A phenylalanine on a helix marks this site on the target, a histidine phosphatase family protein from a Chloroflexota bacterium. Around it lie a glutamate, a loop with backbone available for hydrogen bonding, and a largely nonpolar stretch of a second helix. The binder is an 82-residue helical minibinder. Nothing here is measured: every structure and outcome is a computed prediction.

Target sequence: MHILLVRHGETAYNASGHYQGHMQISLNETGFAQATRVGERLRQHHFAAIYSSDLLRAVQTATAIAAHHHQPVVELAGFREIDVGLWEHLTVAEIAAQFPTDFAAYRVNPGRAIYTGGESYAQMQTRAMHALTTVMQRHDEHDTICITCHGGTIRAIVCAVLNLDIDNYTQMWIDNCALTTVIHQHGKLRLGNLNDNAHAETH

Starting binder: MSKSLLAIFQVFQYVAARRASRSGGRFGLSEELRQRLLAAMARDPAEYDRLKSLVRRGVSDEAEIDEMLAIAERFYDAALAS

Co-folded model of the target and the binder:
Amino acid sequence: MHILLVRHGETAYNASGHYQGHMQISLNETGFAQATRVGERLRQHHFAAIYSSDLLRAVQTATAIAAHHHQPVVELAGFREIDVGLWEHLTVAEIAAQFPTDFAAYRVNPGRAIYTGGESYAQMQTRAMHALTTVMQRHDEHDTICITCHGGTIRAIVCAVLNLDIDNYTQMWIDNCALTTVIHQHGKLRLGNLNDNAHAETH
Amino acid sequence: MSKSLLAIFQVFQYVAARRASRSGGRFGLSEELRQRLLAAMARDPAEYDRLKSLVRRGVSDEAEIDEMLAIAERFYDAALAS
């Protein structure tokens, strides 16, 4: 089974460096263009299903893909971005000023520190891997599925696939609308491609 | 197609997907419906300009997200009726 993970297109908060978490934020003009390009790249794929985080930016990106396949987008909250709690709407500088104790804890243990009023990356990884396992049980070994979600969610899944400590999520970069492939074969998960954004360079 | 118009059509794709899920109907926009949407927008340039400004910025205010979707729904209805 092939699992294509797609990070949603750009939002205004990606461009400005503000934390988004569980906010409902629409793609900006650049993000819609990115979603169009990844949709065109994936138009010749055959998907058994198209899944998405239920946050608007992910659903908008998944819709651009699904339009080429005449398939519904199946929304699952388990694929949401990390809940950053009270850090929503804030830059790193504002977080450091307003929540210095929690920010210091995050810098030491980025995978296990709890965002103020939110969750940890470890907690988010647990719900994301549960959602992934659930959708995998609906499909067979020869199926390909598409899942549109978020940079943090994809990095947490990759840590689980590679048996990396969750603190290592900070060691990966995932671009907006980049493709990451996970392969399920003989009861094992393997990383295929990480952060494939070749379609972003074909304007 | 301009970057803004591309973005607007992705908002229409979202509206179409939501409606198809409710009605068990068609996913995606036919070329005929795309042309009707263009005509509907041409008939109401003030609403078109507002929709364009919202999609360019990428709104994060719930009221503005609702406004963006409401304008798109009105154009979609006008296109279906034409």

At the start, binder A7, Q10, V11 and V55 surround target F32, while binder S4, V55 and R56 make polar contacts with target E29. All changes are to the binder, and target residues are labelled as such.

Trial 1 combines Y14H and F27Y. Y14, in helix 1, rests on target L56 and V59; loop residue F27 makes a backbone hydrogen bond to target H70 and touches target Q71 and P72. The variant is predicted to bind less strongly than the running best, which remains the starting design. H14 keeps only target V59, and Y27 trades the hydrogen bond for packing. Either loss could be responsible.

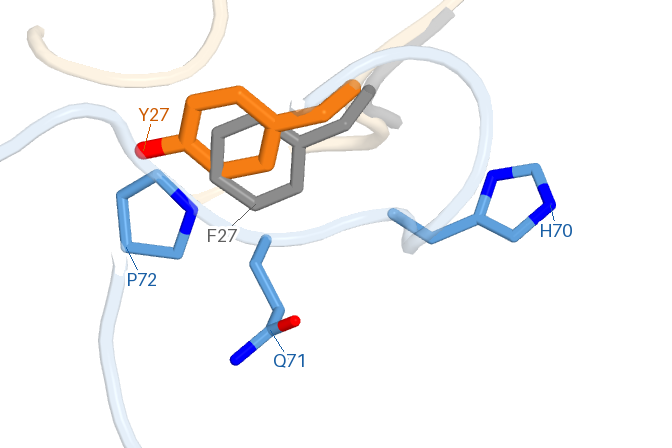
F27Y beside target H70, Q71 and P72, with the old side chain gray, the new one orange and target residues blue. Only one of the repeated predictions is pictured each time, with dashes for its possible hydrogen bonds; the description keeps to bonds found in a majority of the models.

Trial 2 makes R56G and R57K in helix 3. R56 forms a salt bridge with target E29, while R57 grazes target A12 and N28. The modelled complex appears about as stable as the running best, and the pair is not kept. The salt bridge and V55's backbone bond to target E29 disappear, perhaps offset by new packing of A7 against target E29 and F27 against target T63.

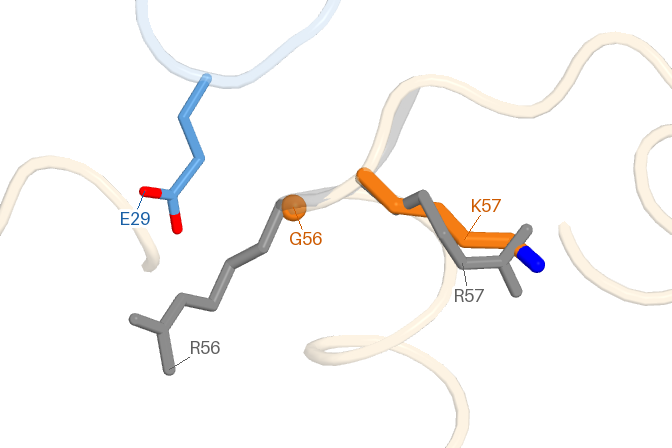
R56G and R57K with target E29.

Trial 3 introduces Q10E and V59E. Q10, in helix 1, touches target F32 and A64 and hydrogen-bonds to target T36; loop residue V59 pairs backbones with target S26. The changes are predicted to make binding far weaker. The binder has no reliable placement, possibly because carboxylates are costly to shield from water here.

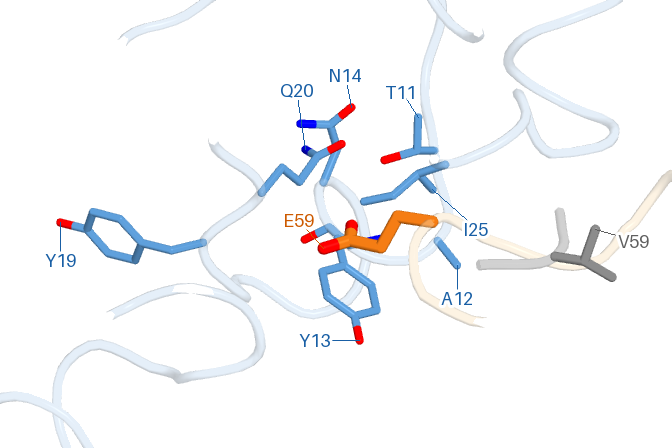
V59E laid onto the earlier design's pose, near target A12, Y13 and I25.

Trial 4 tests R57W, at a position that only brushes target A12 and N28. Predicted binding is weaker than for the running best. W57 is just as peripheral, but R56 loses its salt bridge and K3 leaves target A33. The bulky ring may act indirectly.

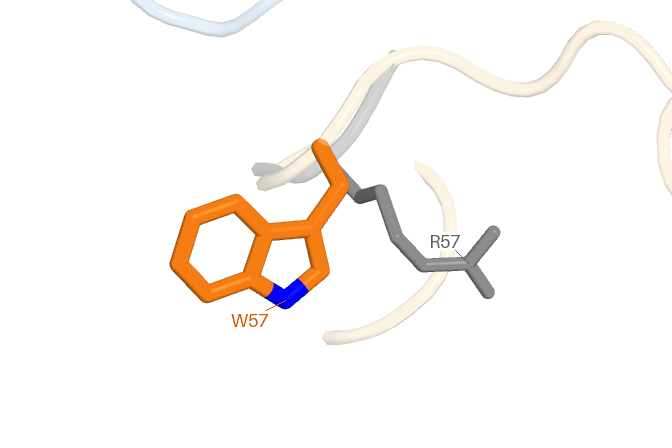
R57W, with no target residue close enough to draw.

Trial 5 pairs A7I with S60K. A7, in helix 1, lies against target F32, and loop residue S60 against target I25. The computed complex appears far less stable than the running best. No dependable binding geometry emerges; crowding of the target's ring by isoleucine is one possibility, inseparable from the lysine's effect.

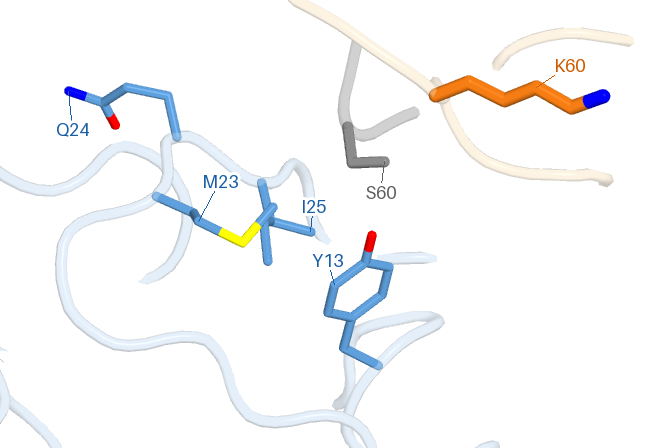
S60K laid onto the earlier design's pose, near target Y13, M23, Q24 and I25.

Trial 6 makes A7S, facing target F32, and V59T, at the backbone link to target S26. These changes may render the binder far less potent, according to the prediction. Both contacts survive, but V55's backbone bond to target E29 and K3's contact with target A33 go. Added hydroxyls may suit these snug positions poorly, though the contacts hardly explain so large a drop.

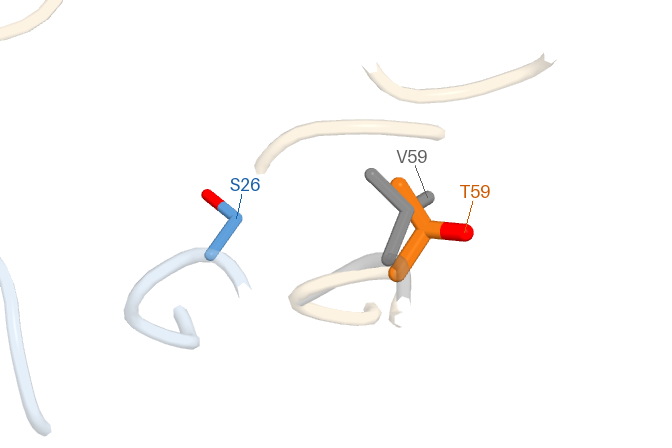
V59T beside target S26.

Trial 7 tests Q13L in helix 1, where glutamine scarcely reaches target T63 and A67. The variant is predicted to bind more strongly and becomes the running best. L13 settles against both residues, F27 gains target T63 and S60 gains target Y13, although some packing elsewhere lapses. Leucine probably matches the methyl groups of this patch better than an amide does.

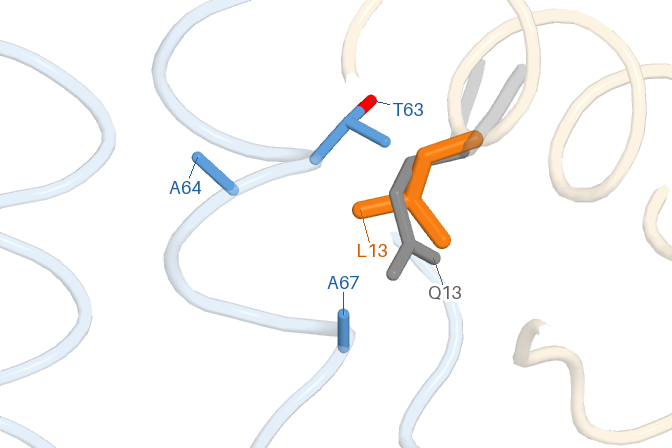
Q13L with target T63, A64 and A67.

Trial 8 combines A7S and Y14W, where alanine meets target F32 and tyrosine spans target L56 and V59. The modelled complex appears less stable than the running best. S7 retains its contact, but W14 holds only target L56. V55's backbone bond vanishes as in trial 6, which casts suspicion on the shared serine without isolating it.

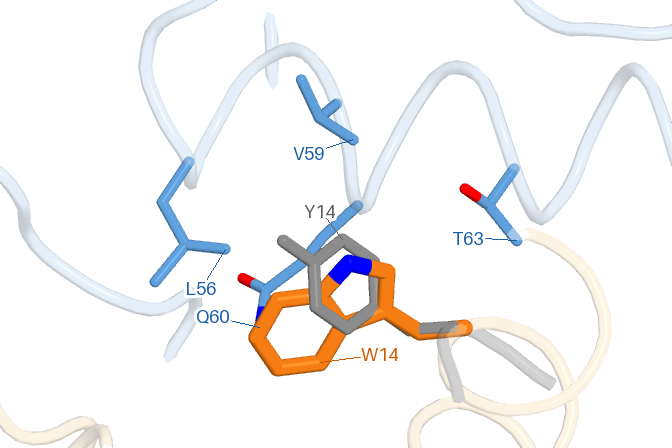
Y14W with target L56, V59, Q60 and T63.

Trial 9 makes V11M and S21R in helix 1. V11 touches target F32, while S21 has no steady partner. The pair is expected to make the binder more potent, and joins Q13L in the running best. M11 stays on the ring, and R21 forms a salt bridge with target E75, while S60 loses target Y13. The new charge pairing is a plausible cause, but methionine may contribute too.

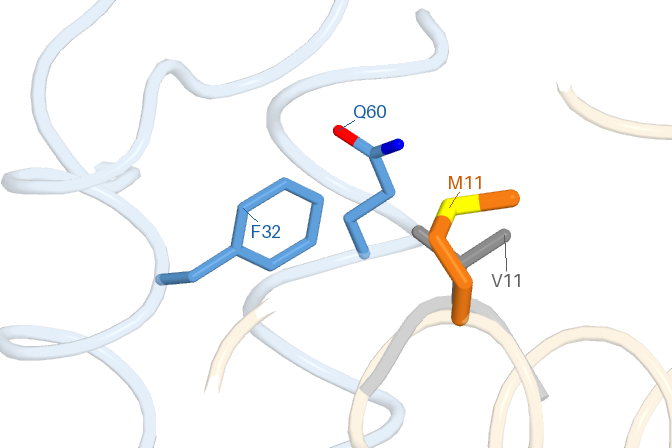
V11M with target F32 and Q60.

Trial 10 tests R56H. Arginine now holds target E29 through both a backbone hydrogen bond and a salt bridge. The variant is computed to bind less strongly than the running best. H56 still touches and hydrogen-bonds to the glutamate, without the salt bridge. Since glycine is tolerated alongside R57K in trial 2, the ring's fit may matter as well as the lost charge.

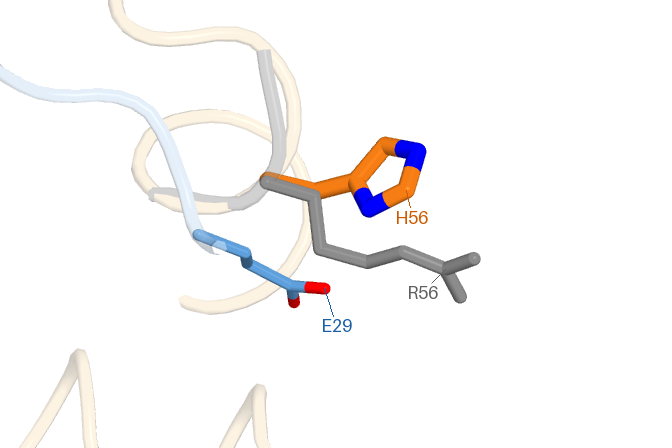
R56H beside target E29.

Trial 11 introduces Y14P and A17I in helix 1. Y14 covers target L56 and V59, and A17 lightly touches target T63. The predicted complex appears far less stable than the running best. Its arrangement becomes uncertain. Proline probably disrupts the helix while removing aromatic packing, and isoleucine may add crowding.

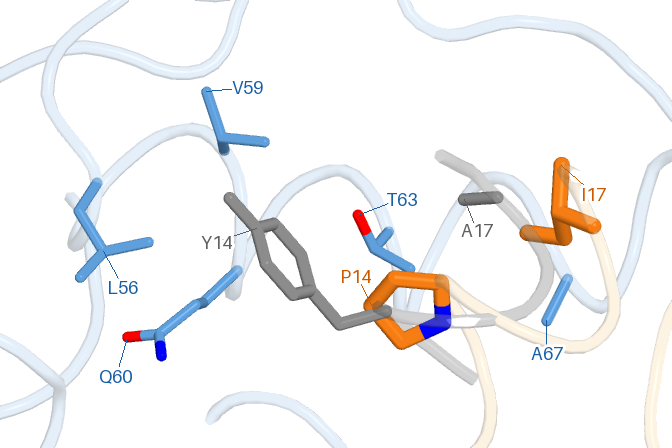
Y14P and A17I with target L56, V59, T63 and A67.

Trial 12 makes I65M and M68N in helix 4. I65 sits against target Q24 and L56; M68 skims target S26 and Q60. The changes are predicted to leave the binder far less potent. M65 keeps the same partners, whereas N68 has no steady contact. The interface explains little here; asparagine might destabilize the binder's own helix or core.

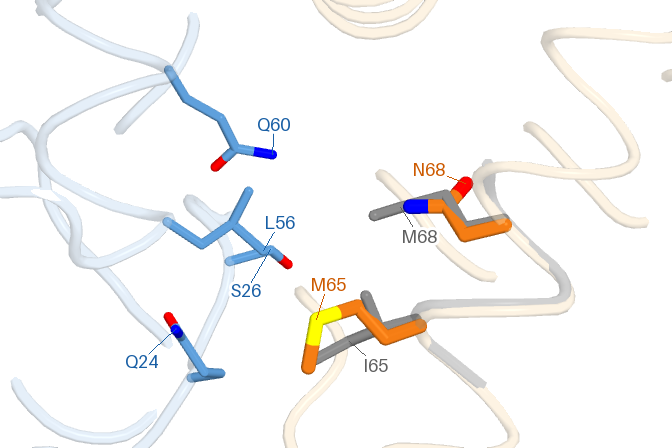
I65M and M68N with target Q24, S26, L56 and Q60.

Trial 13 pairs A7F, against target F32, with R57N, at the fringe of target A12 and N28. Modelled binding is far weaker than for the running best. The binder cannot be placed with confidence. As with isoleucine, position 7 may lack room, although the asparagine's share is unknown.

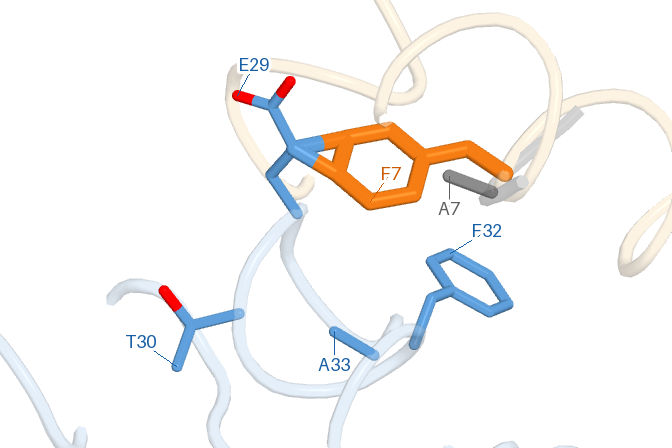
A7F with target E29, T30, F32 and A33.

Trial 14 combines L6N and I65Y. L6, in helix 1, rests on target A33 and T36, and I65 on target Q24 and L56. The computed complex appears less stable than the running best. N6 hydrogen-bonds to target T36, Y65 retains only target L56, and S60 shifts from target I25 to target Y13. The new bond seemingly fails to repay the lost packing.

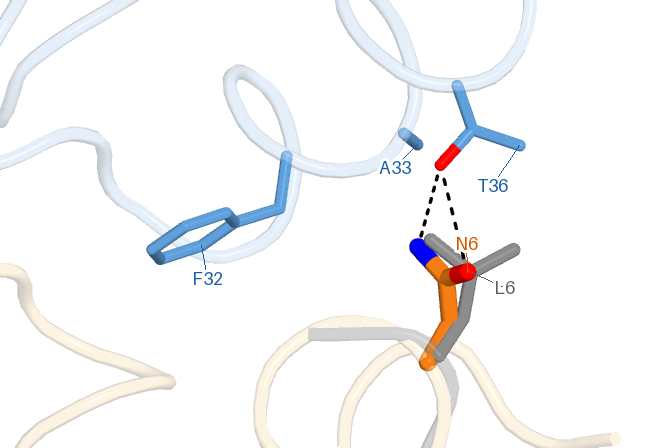
L6N with target F32, A33 and T36.

Trial 15 makes V55L and S60D. V55, in helix 3, pairs backbones with target E29, and S60 touches target I25. The changes are expected to render the binder far less potent. L55 reaches target F32 but loses the backbone bond, while D60 adds packing and a hydrogen bond with target Y13. Extra bulk or charge may unseat this region despite the new contacts.

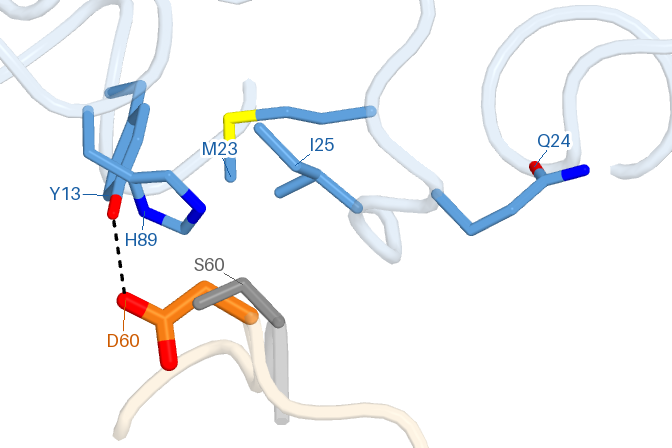
S60D with target Y13, M23, Q24, I25 and H89.

Trial 16 introduces K3Q and V59Y. K3, in helix 1, leans on target E29, and V59 bonds to the backbone of target S26. The variant is predicted to bind far less strongly than the running best. Q3 keeps its partner and adds target A33, but Y59 loses the bond and only grazes target I25 and S26. Tyrosine may be too large to let the loops meet.

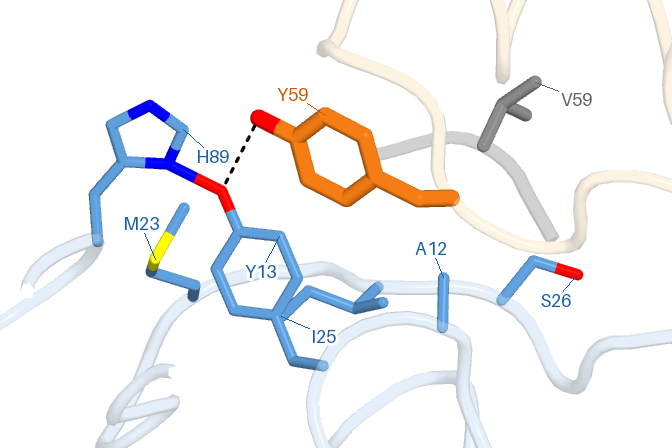
V59Y near target Y13, I25 and S26.

Trial 17 pairs V59P, at that same link to target S26, with D66A, a helix 4 position without steady target contact. The modelled complex appears more stable than the running best, and both changes are kept. P59 preserves the backbone bond and also nestles against target S26, while A66 stays off the interface. Proline may stiffen the loop in a suitable shape, and alanine may favor the helix; their contributions are not separated.

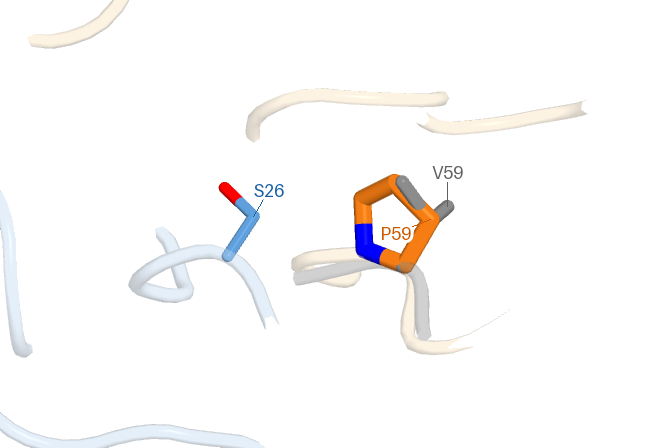
V59P beside target S26.

The overall best carries V11M, Q13L, S21R, V59P and D66A. It is predicted to bind far better than the start, with a confidently modelled interface.

Final binder: MSKSLLAIFQMFLYVAARRARRSGGRFGLSEELRQRLLAAMARDPAEYDRLKSLVRRGPSDEAEIAEMLAIAERFYDAALAS

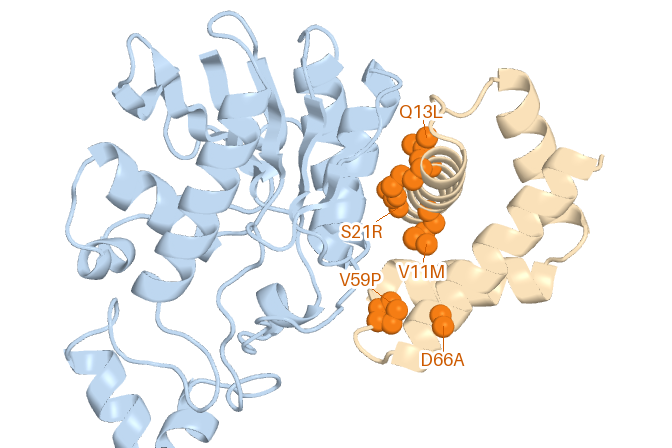
The whole final complex, with the target pale blue, the binder pale orange and side chains that differ from the start as orange spheres.

The predictions favor a binder whose first helix surrounds target F32 with a small alanine at 7, glutamine at 10 and a nonpolar residue at 11. They also favor leucine at 13 toward target A67, tyrosine at 14 across target L56 and V59, and, tested together with M11, arginine at 21 reaching target E75. On the other flank, binder V55 and R56 pair backbones with target E29, and a compact nonpolar residue at 59, proline in the best design, pairs with target S26. Binder L6, F27, S60 and I65 supply surrounding packing.

Although most of the evidence comes from paired changes, the predictions disfavor bulk or polarity at binder position 7, proline at 14, histidine at 56, tryptophan at 57, large or polar residues at 59, charge at 60, and asparagine in place of the nonpolar residues at 6 and 68.